# Changing a minibinder against a MarR family regulator

The binder covers a mostly helical surface on a MarR family transcriptional regulator from an Actinomycetes bacterium. A charged stretch of lysine, arginine and glutamate leads into a more hydrophobic patch, with a glycine-containing loop alongside. All structures and outcomes here are computed, and none comes from a measurement.

Target sequence: MATAPNSSSDEEFDTAARLRTAVTRLHRRLRQQSLGGLSPGQASTLAMIARLGAPTLGALAKAEQIQPPSMTRLIAGMEETGLVSRAVEEQDRRISRVSLTTKGRRELERVRTMKTAYLVERLSGLSLAEKSKALELVELLERIEEDQ

Starting binder, 71 residues: GKEEKEERIKELKEFLPVAIKLYFTLDDAAKEFAKQGDEKRAKRMKKKRDHVNDQMIETIKEIKELQKELQ

Predicted complex (target, then binder):
Amino acid sequence: MATAPNSSSDEEFDTAARLRTAVTRLHRRLRQQSLGGLSPGQASTLAMIARLGAPTLGALAKAEQIQPPSMTRLIAGMEETGLVSRAVEEQDRRISRVSLTTKGRRELERVRTMKTAYLVERLSGLSLAEKSKALELVELLERIEEDQ
Amino acid sequence: GKEEKEERIKELKEFLPVAIKLYFTLDDAAKEFAKQGDEKRAKRMKKKRDHVNDQMIETIKEIKELQKELQ
């Protein structure tokens, strides 16, 4: 005969919903820690270029989920201010790749430092036990984020 | 122009107090790990501290270069 639903399933759903909310709120706060003069799109694009390792404009547009003309315009502005550079691909000069300049890498690292500093401040009031739980949470989030 | 450079200097100056505070937090953590005999973590914190210091030095150089361009 059918048994009553397992209350563990309700707890798992509630946990997932609360996790979604908490992560969304924290992400919004981290995004607010950008330096002035760098748009959210520019900061995201710098980080994506560093992660992808000199992507084509097409690959970058796909990764950022924006239209290619919009990515072209964004990259042109970033190139004008010296944050990125374009290089034609050796085997096919119709293809260009985008990489960080020394200035672009410095800007990316400053943004990362601003965000880390913010979290360090937010964590400073926690007990040692709570900080240990925070580390366990980080490891769990990293496992969840892995592609399968 | 002149106004763009002045705004950039202001933006770069906003980084410095944040970086200074983080530097001392990492330095304190390194000293605490050293007291506990955890030399591996103490060394790691010192490396992160030194990286933040390098960022501050580079930022100050950028500010000074922009200030020269305005003179």

The binder's first helix lies against the loop at target G36 and the patch around target M114, while its second helix meets target R106, E109, R110 and T113. Each design is made from, and compared with, the best so far, called the incumbent. Changes are always in the binder.

## R8D + Q55E

Q: In the first helix, R8 forms a salt bridge with target E107 but sits near the positive R110. In the second, Q55 hydrogen-bonds to target T113 and the E109 backbone. Does R8D + Q55E improve predicted binding?

A: No, it is a regression. D8 has no stable contact. E55 keeps the bond to target T113 but brings negative charge near E109, a plausible source of repulsion.

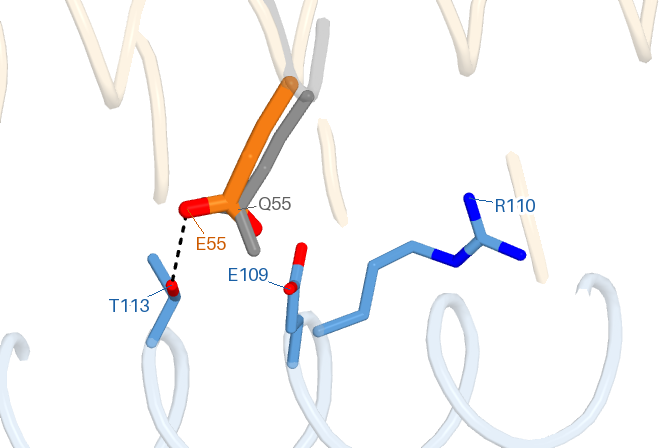
Q55E near target E109, R110 and T113, with the old side chain gray, the new one orange and target residues blue. Only one of the repeated predictions is pictured each time, with dashes for its possible hydrogen bonds; some don't hold up in repeat predictions, and the text doesn't count them.

## R8E + E11N

Q: R8 pairs with target E107, while first-helix E11 rests on target G36 and bonds to the G37 backbone. Might R8E + E11N weaken predicted binding?

A: It is predicted stronger, in fact, and becomes the incumbent. E8 forms a salt bridge with target K103, and N11 rests on target G36 and bonds to its backbone. Removing positive charge near target R110 may also help, though the two changes cannot be separated.

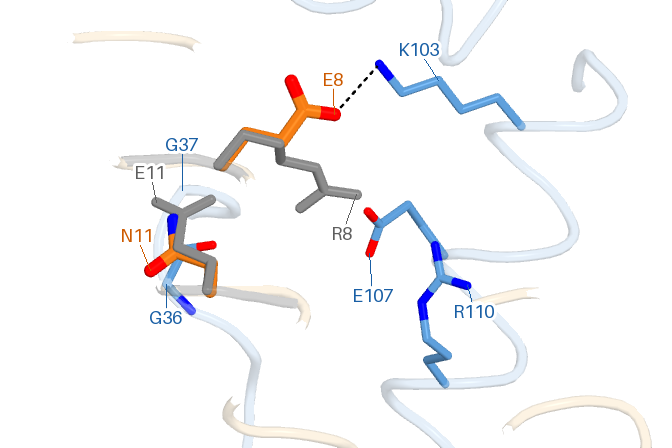
R8E and E11N with target G36, G37, K103, E107 and R110.

## L12M + F15L

Q: In the first helix, L12 grazes target E107 and R110, and F15 lies against target R110, T113 and M114. Would L12M + F15L be a step backward?

A: Yes, predicted binding worsens greatly. No reliable bound arrangement emerges. Leucine may be too small to replace the aromatic ring, although L12M could contribute.

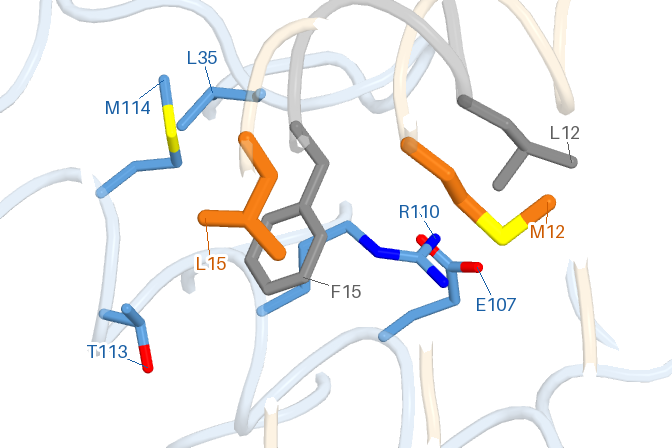
L12M and F15L with target E107, R110, T113 and M114.

## K2R + H51F + K68R

Q: Second-helix H51 brushes target E109, while K2 and K68, near the binder's ends, make no lasting contact. Could K2R + H51F + K68R give a tighter hold?

A: Yes, the predicted hold is tighter, and all three changes carry forward. F51 packs against target E109, although binder T25 leaves target V120. Neither arginine engages the target, so the ring is the likeliest contributor, but its effect is not isolated.

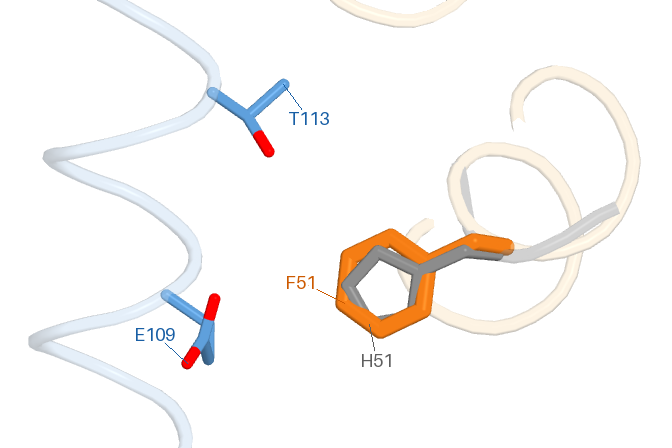
H51F with target E109 and T113.

## F51Y + Q55Y

Q: F51 leans on target E109, and Q55 bonds to that residue's backbone and target T113. Does F51Y + Q55Y improve modelled binding?

A: No, it is a large regression. Y51 adds a hydrogen bond to target E109. Y55 trades its hydrogen bonds for packing against target R106 and E109, while binder E58 and E62 lose their packing against R106. The bulky ring at 55 may disturb this polar cluster.

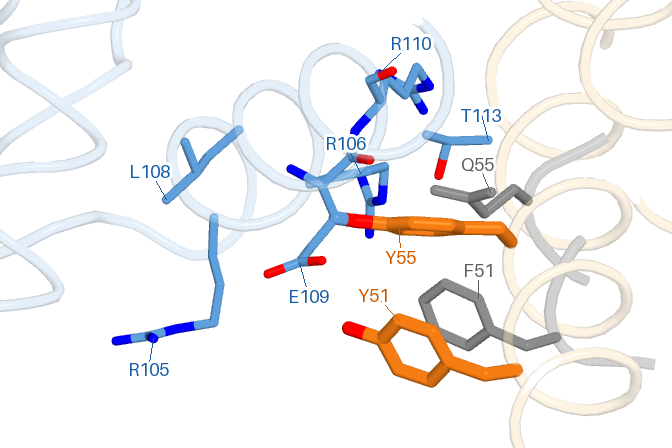
F51Y and Q55Y with target R106, E109, R110 and T113.

## E8L + E58Q

Q: E8 pairs with target K103, and second-helix E58 with target R106. Might E8L + E58Q make a weaker binder?

A: Not weaker, just about equivalent in prediction, so the incumbent stays. Both salt bridges go, as does binder N11's bond to the target loop. Q58 still rests on target R106, and binder L12 settles against target R110. The lost bonds may matter little, or the new packing may compensate.

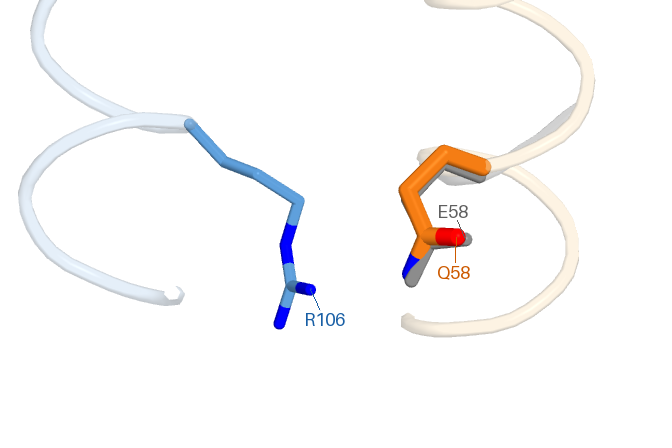
E58Q with target R106.

## K21T + F51L

Q: First-helix K21 forms a salt bridge with target E121, and F51 covers target E109. Would K21T + F51L be a step backward?

A: Yes, computed binding worsens. Neither smaller side chain keeps a stable contact, and either loss could explain the decline.

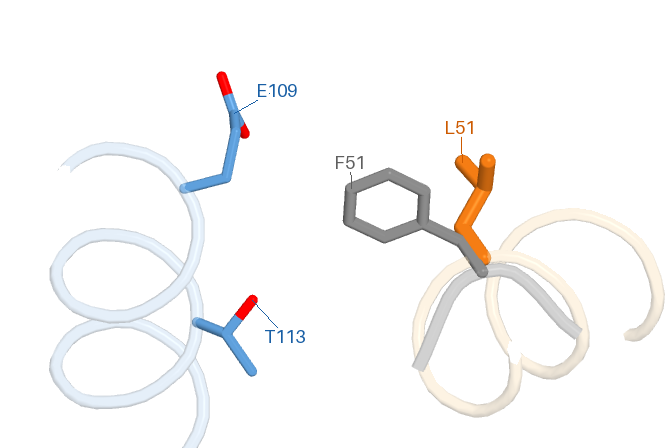
F51L with target E109 and T113.

## F51Y + Q55S + E58H

Q: F51 contacts target E109, Q55 bonds to target E109 and T113, and E58 pairs with target R106. Could F51Y + Q55S + E58H tighten the hold?

A: No, the predicted hold is looser. Y51 bonds to target E109 and H58 to target R106, but serine seems too short to reproduce glutamine's bonds. Binder E62 also loses its salt bridge to R106.

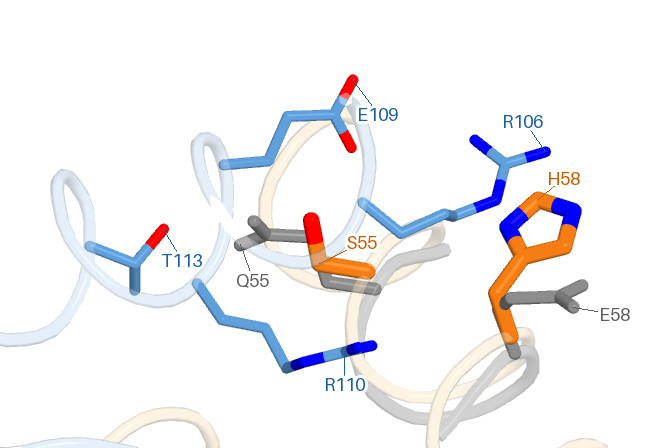
Q55S and E58H with target R106, E109, R110 and T113.

## F51M + E62L

Q: F51 lies on target E109, and second-helix E62 forms salt bridges with target R106 and R110. Is F51M + E62L an improvement?

A: No, predicted binding regresses sharply. M51 makes no lasting contact, and L62 only skims target R110. Leucine cannot balance the arginines' charge, which probably compounds the loss of the ring.

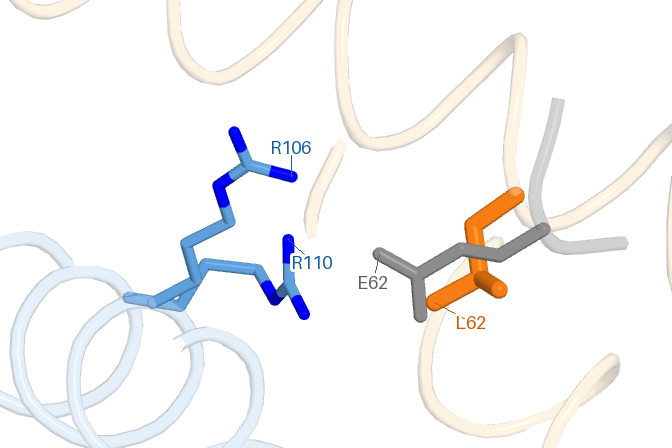
E62L with target R106 and R110.

## E8Q + V18D

Q: E8 pairs with target K103, and first-helix V18 sits against target M114. Might E8Q + V18D weaken binding?

A: Yes, it is predicted to be much weaker. Q8 merely brushes target K103, and D18 hardly reaches target M114 and A117. Losing the K103 bridge is tolerated in E8L + E58Q, so the likelier problem is a charge in the hydrophobic patch.

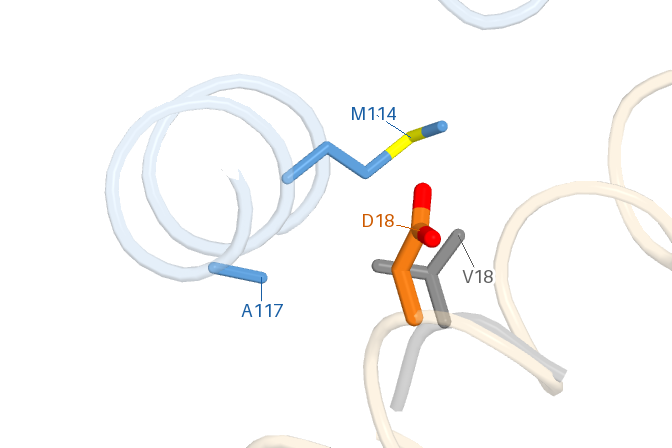
V18D with target M114 and A117.

## E14L + F15L + E62D

Q: First-helix E14 grazes target G36, F15 lies across target R110, T113 and M114, and E62 bridges target R106 and R110. Would E14L + F15L + E62D set the binder back?

A: Yes, predicted binding is far worse, and the binder cannot be placed with confidence. F15L is shared with an earlier design that behaves this way, casting suspicion on the missing ring.

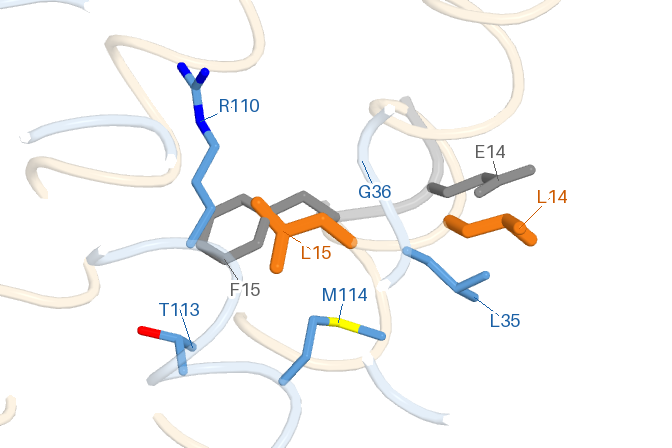
E14L and F15L with target G36, R110, T113 and M114.

## L12E + F15W

Q: L12 lightly touches target E107 and R110, beside F15's seat on target R110, T113 and M114. Could L12E + F15W give a firmer hold?

A: No, the modelled hold is far looser, with no dependable placement. Tryptophan may be too large for the site, or E12 may be repelled by target E107.

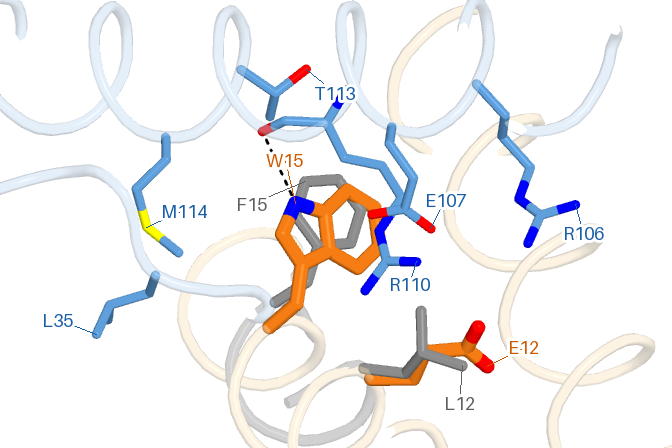
L12E and F15W with target E107, R110, T113 and M114.

## K48H + F51Y

Q: Second-helix K48 has no stable target contact, and F51 rests on target E109. Does K48H + F51Y improve predicted binding?

A: Yes, and this design becomes the incumbent. Y51 hydrogen-bonds to target E109, H48 stays unengaged, and binder E58 eases away from target R106. The hydroxyl plausibly suits the glutamate, though K48H may contribute. This suggests that the earlier F51Y designs suffer from their other changes, which in both include replacing Q55.

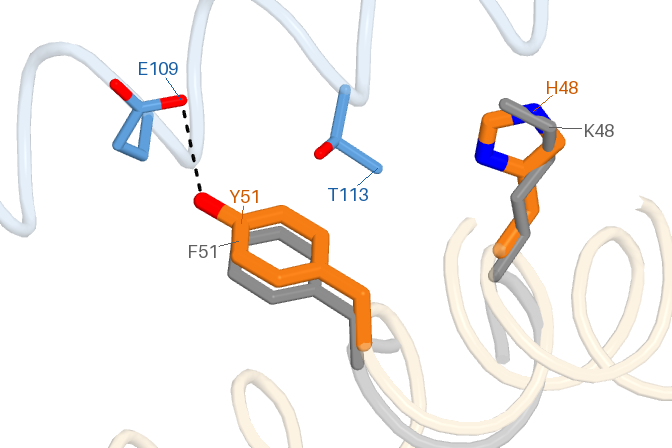
K48H and F51Y with target E109 and T113.

## K21L + E58D

Q: K21 pairs with target E121, while E58 now only grazes target R106. Might K21L + E58D make a weaker binder?

A: Yes, far weaker in prediction. L21 loses the salt bridge, D58 skims target R106 and R110, and binder N11 and E14 lose their bonds to the target G36 backbone. Both designs replacing K21 fare worse, suggesting that its charge matters.

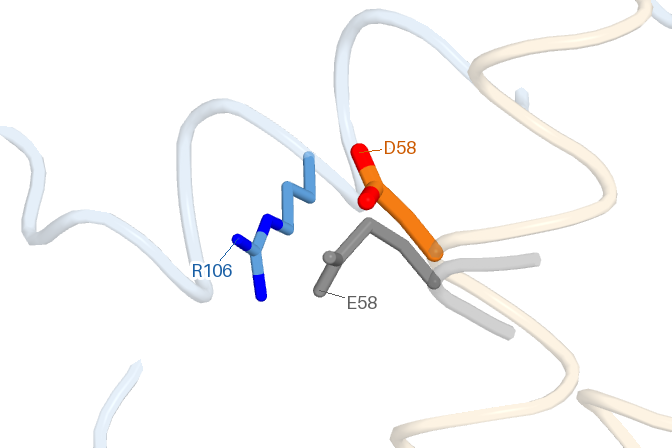
E58D with target R106.

## N11L + Y51H

Q: N11 bonds to the target G36 backbone, and Y51 to target E109. Would N11L + Y51H be a step backward?

A: Yes, computed binding worsens greatly. L11 still touches target G36, but its side chain cannot hydrogen-bond, and binder E14 loses its bond there too. H51 scarcely reaches target E109. Losing polar contacts at both sites probably adds up.

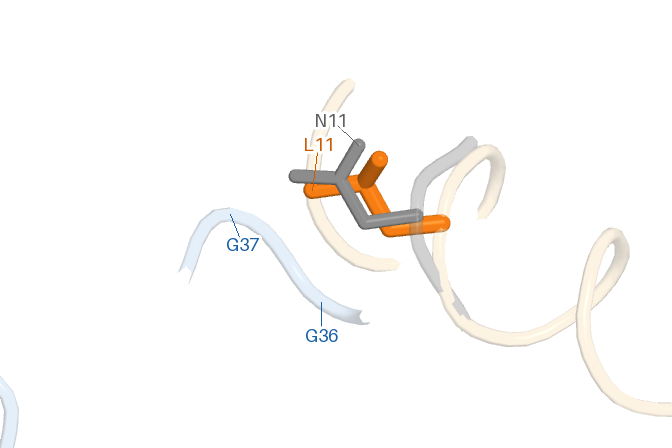
N11L with target G36 and G37.

## E8D + F15R + V52L

Q: E8 pairs with target K103, F15 covers target R110, T113 and M114, and second-helix V52 brushes target T113. Could E8D + F15R + V52L tighten the hold?

A: No, the predicted hold is much looser, and no trustworthy complex forms. Arginine at 15 would put positive charge beside target R110, a possible cause among the three changes.

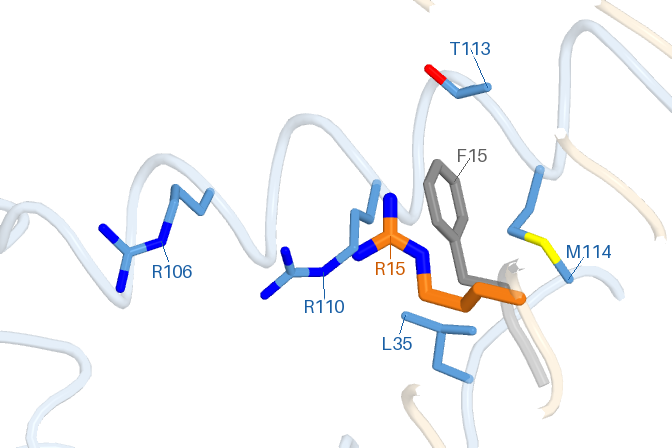
F15R laid onto the incumbent's pose, with target R110, T113 and M114.

## F15E + Q55H + E62W

Q: F15 lies on target R110, T113 and M114, Q55 bonds to target E109 and T113, and E62 bridges target R106 and R110. Is F15E + Q55H + E62W an improvement?

A: No, it is a large predicted regression, leaving the binder's position uncertain. Glutamate might complement target R110, but presumably cannot replace the ring's packing. The other changes put polar contacts at risk as well.

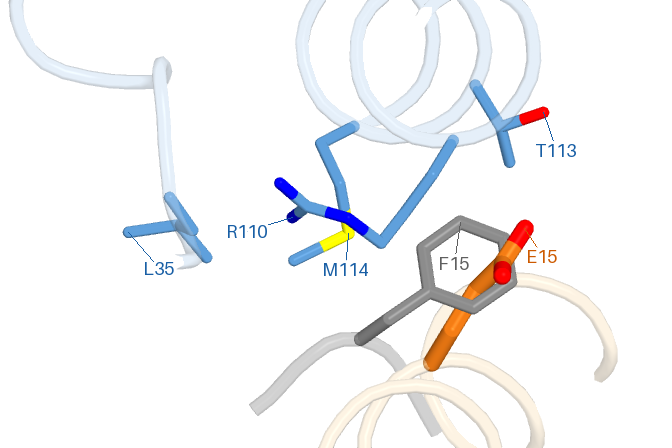
F15E with target R110, T113 and M114.

## E14D + Q55F + E62L

Q: E14 bonds to the target G36 backbone, Q55 to target E109 and T113, and E62 pairs with target R106 and R110. Might E14D + Q55F + E62L weaken binding?

A: Yes, modelled binding is much weaker. D14 loses the loop, F55 presses against target R106, E109 and R110, and L62 rests on target R106. Binder T59 also loses its hydrogen bond to target R110. Nonpolar packing appears a poor substitute for the polar network here.

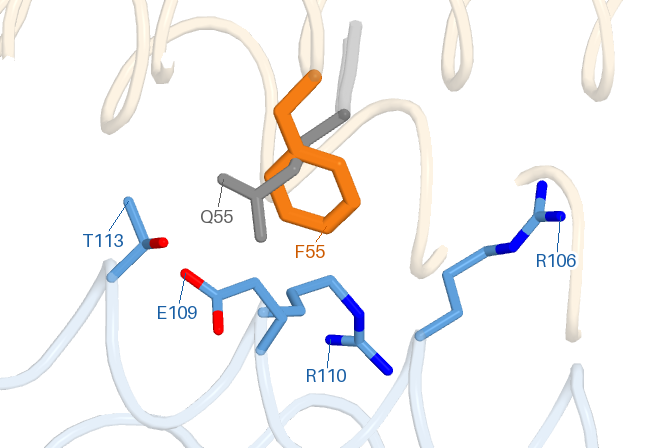
Q55F with target R106, E109, R110 and T113.

## F15P + E62K

Q: F15 sits on target R110, T113 and M114, and E62 pairs with target R106 and R110. Would F15P + E62K be a step backward?

A: Yes, predicted binding worsens severely, with no credible bound arrangement. Proline may distort the first helix, and lysine would face arginines of like charge.

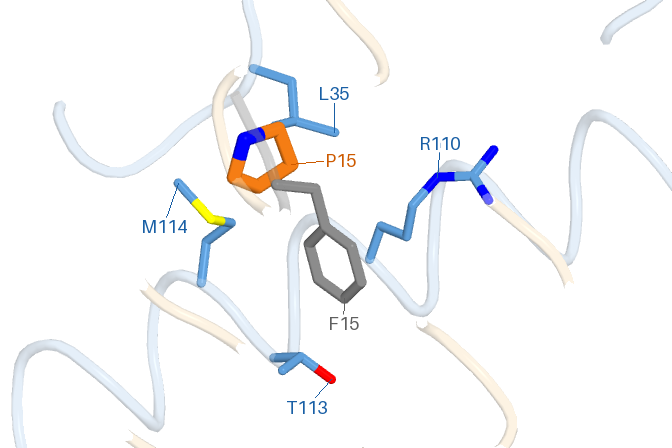
F15P laid onto the incumbent's pose, with target R110, T113 and M114.

## R8E + E11N + K2R + K68R + K48H + H51Y

The best design overall is the one produced by K48H + F51Y. It carries these six changes and is predicted to bind far better than the start, with a confidently modelled interface.

Final sequence: GREEKEEEIKNLKEFLPVAIKLYFTLDDAAKEFAKQGDEKRAKRMKKHRDYVNDQMIETIKEIKELQRELQ

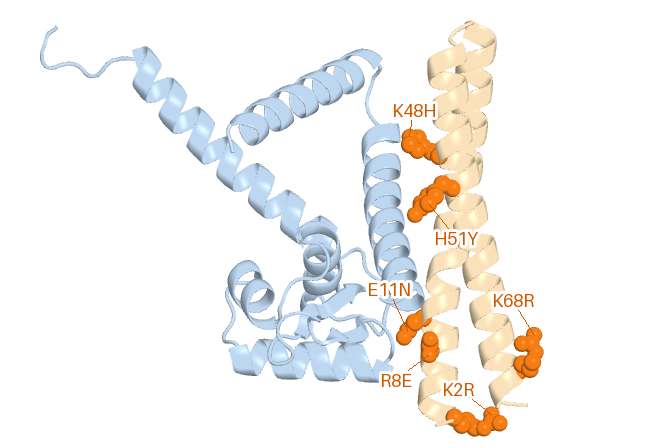
The final complex, with the target pale blue, the binder pale orange and side chains that differ from the start as orange spheres.

## What this target wants

Because changes always come in groups, each position's role is an inference. On the binder's first helix, the predictions favor phenylalanine at 15, against target R110, T113 and M114. Every design replacing it loses a reliable bound arrangement. Nonpolar V18 extends this contact on target M114, as does the untested L22 on target A117 and V120. Lysine at 21 complements target E121, and polar N11 and E14 bond to the target loop. Glutamate at 8 suits target K103, although that bridge appears dispensable.

On the second helix, the predictions favor tyrosine, or else phenylalanine, at 51 beside target E109, glutamine at 55 for target T113 and the E109 backbone, and glutamate at 62 for target R106 and R110. They argue against resizing the ring at 15, placing charge at 15 or 18, removing the charge at 21, and trading the polar contacts at 55 and 62 for hydrophobic bulk.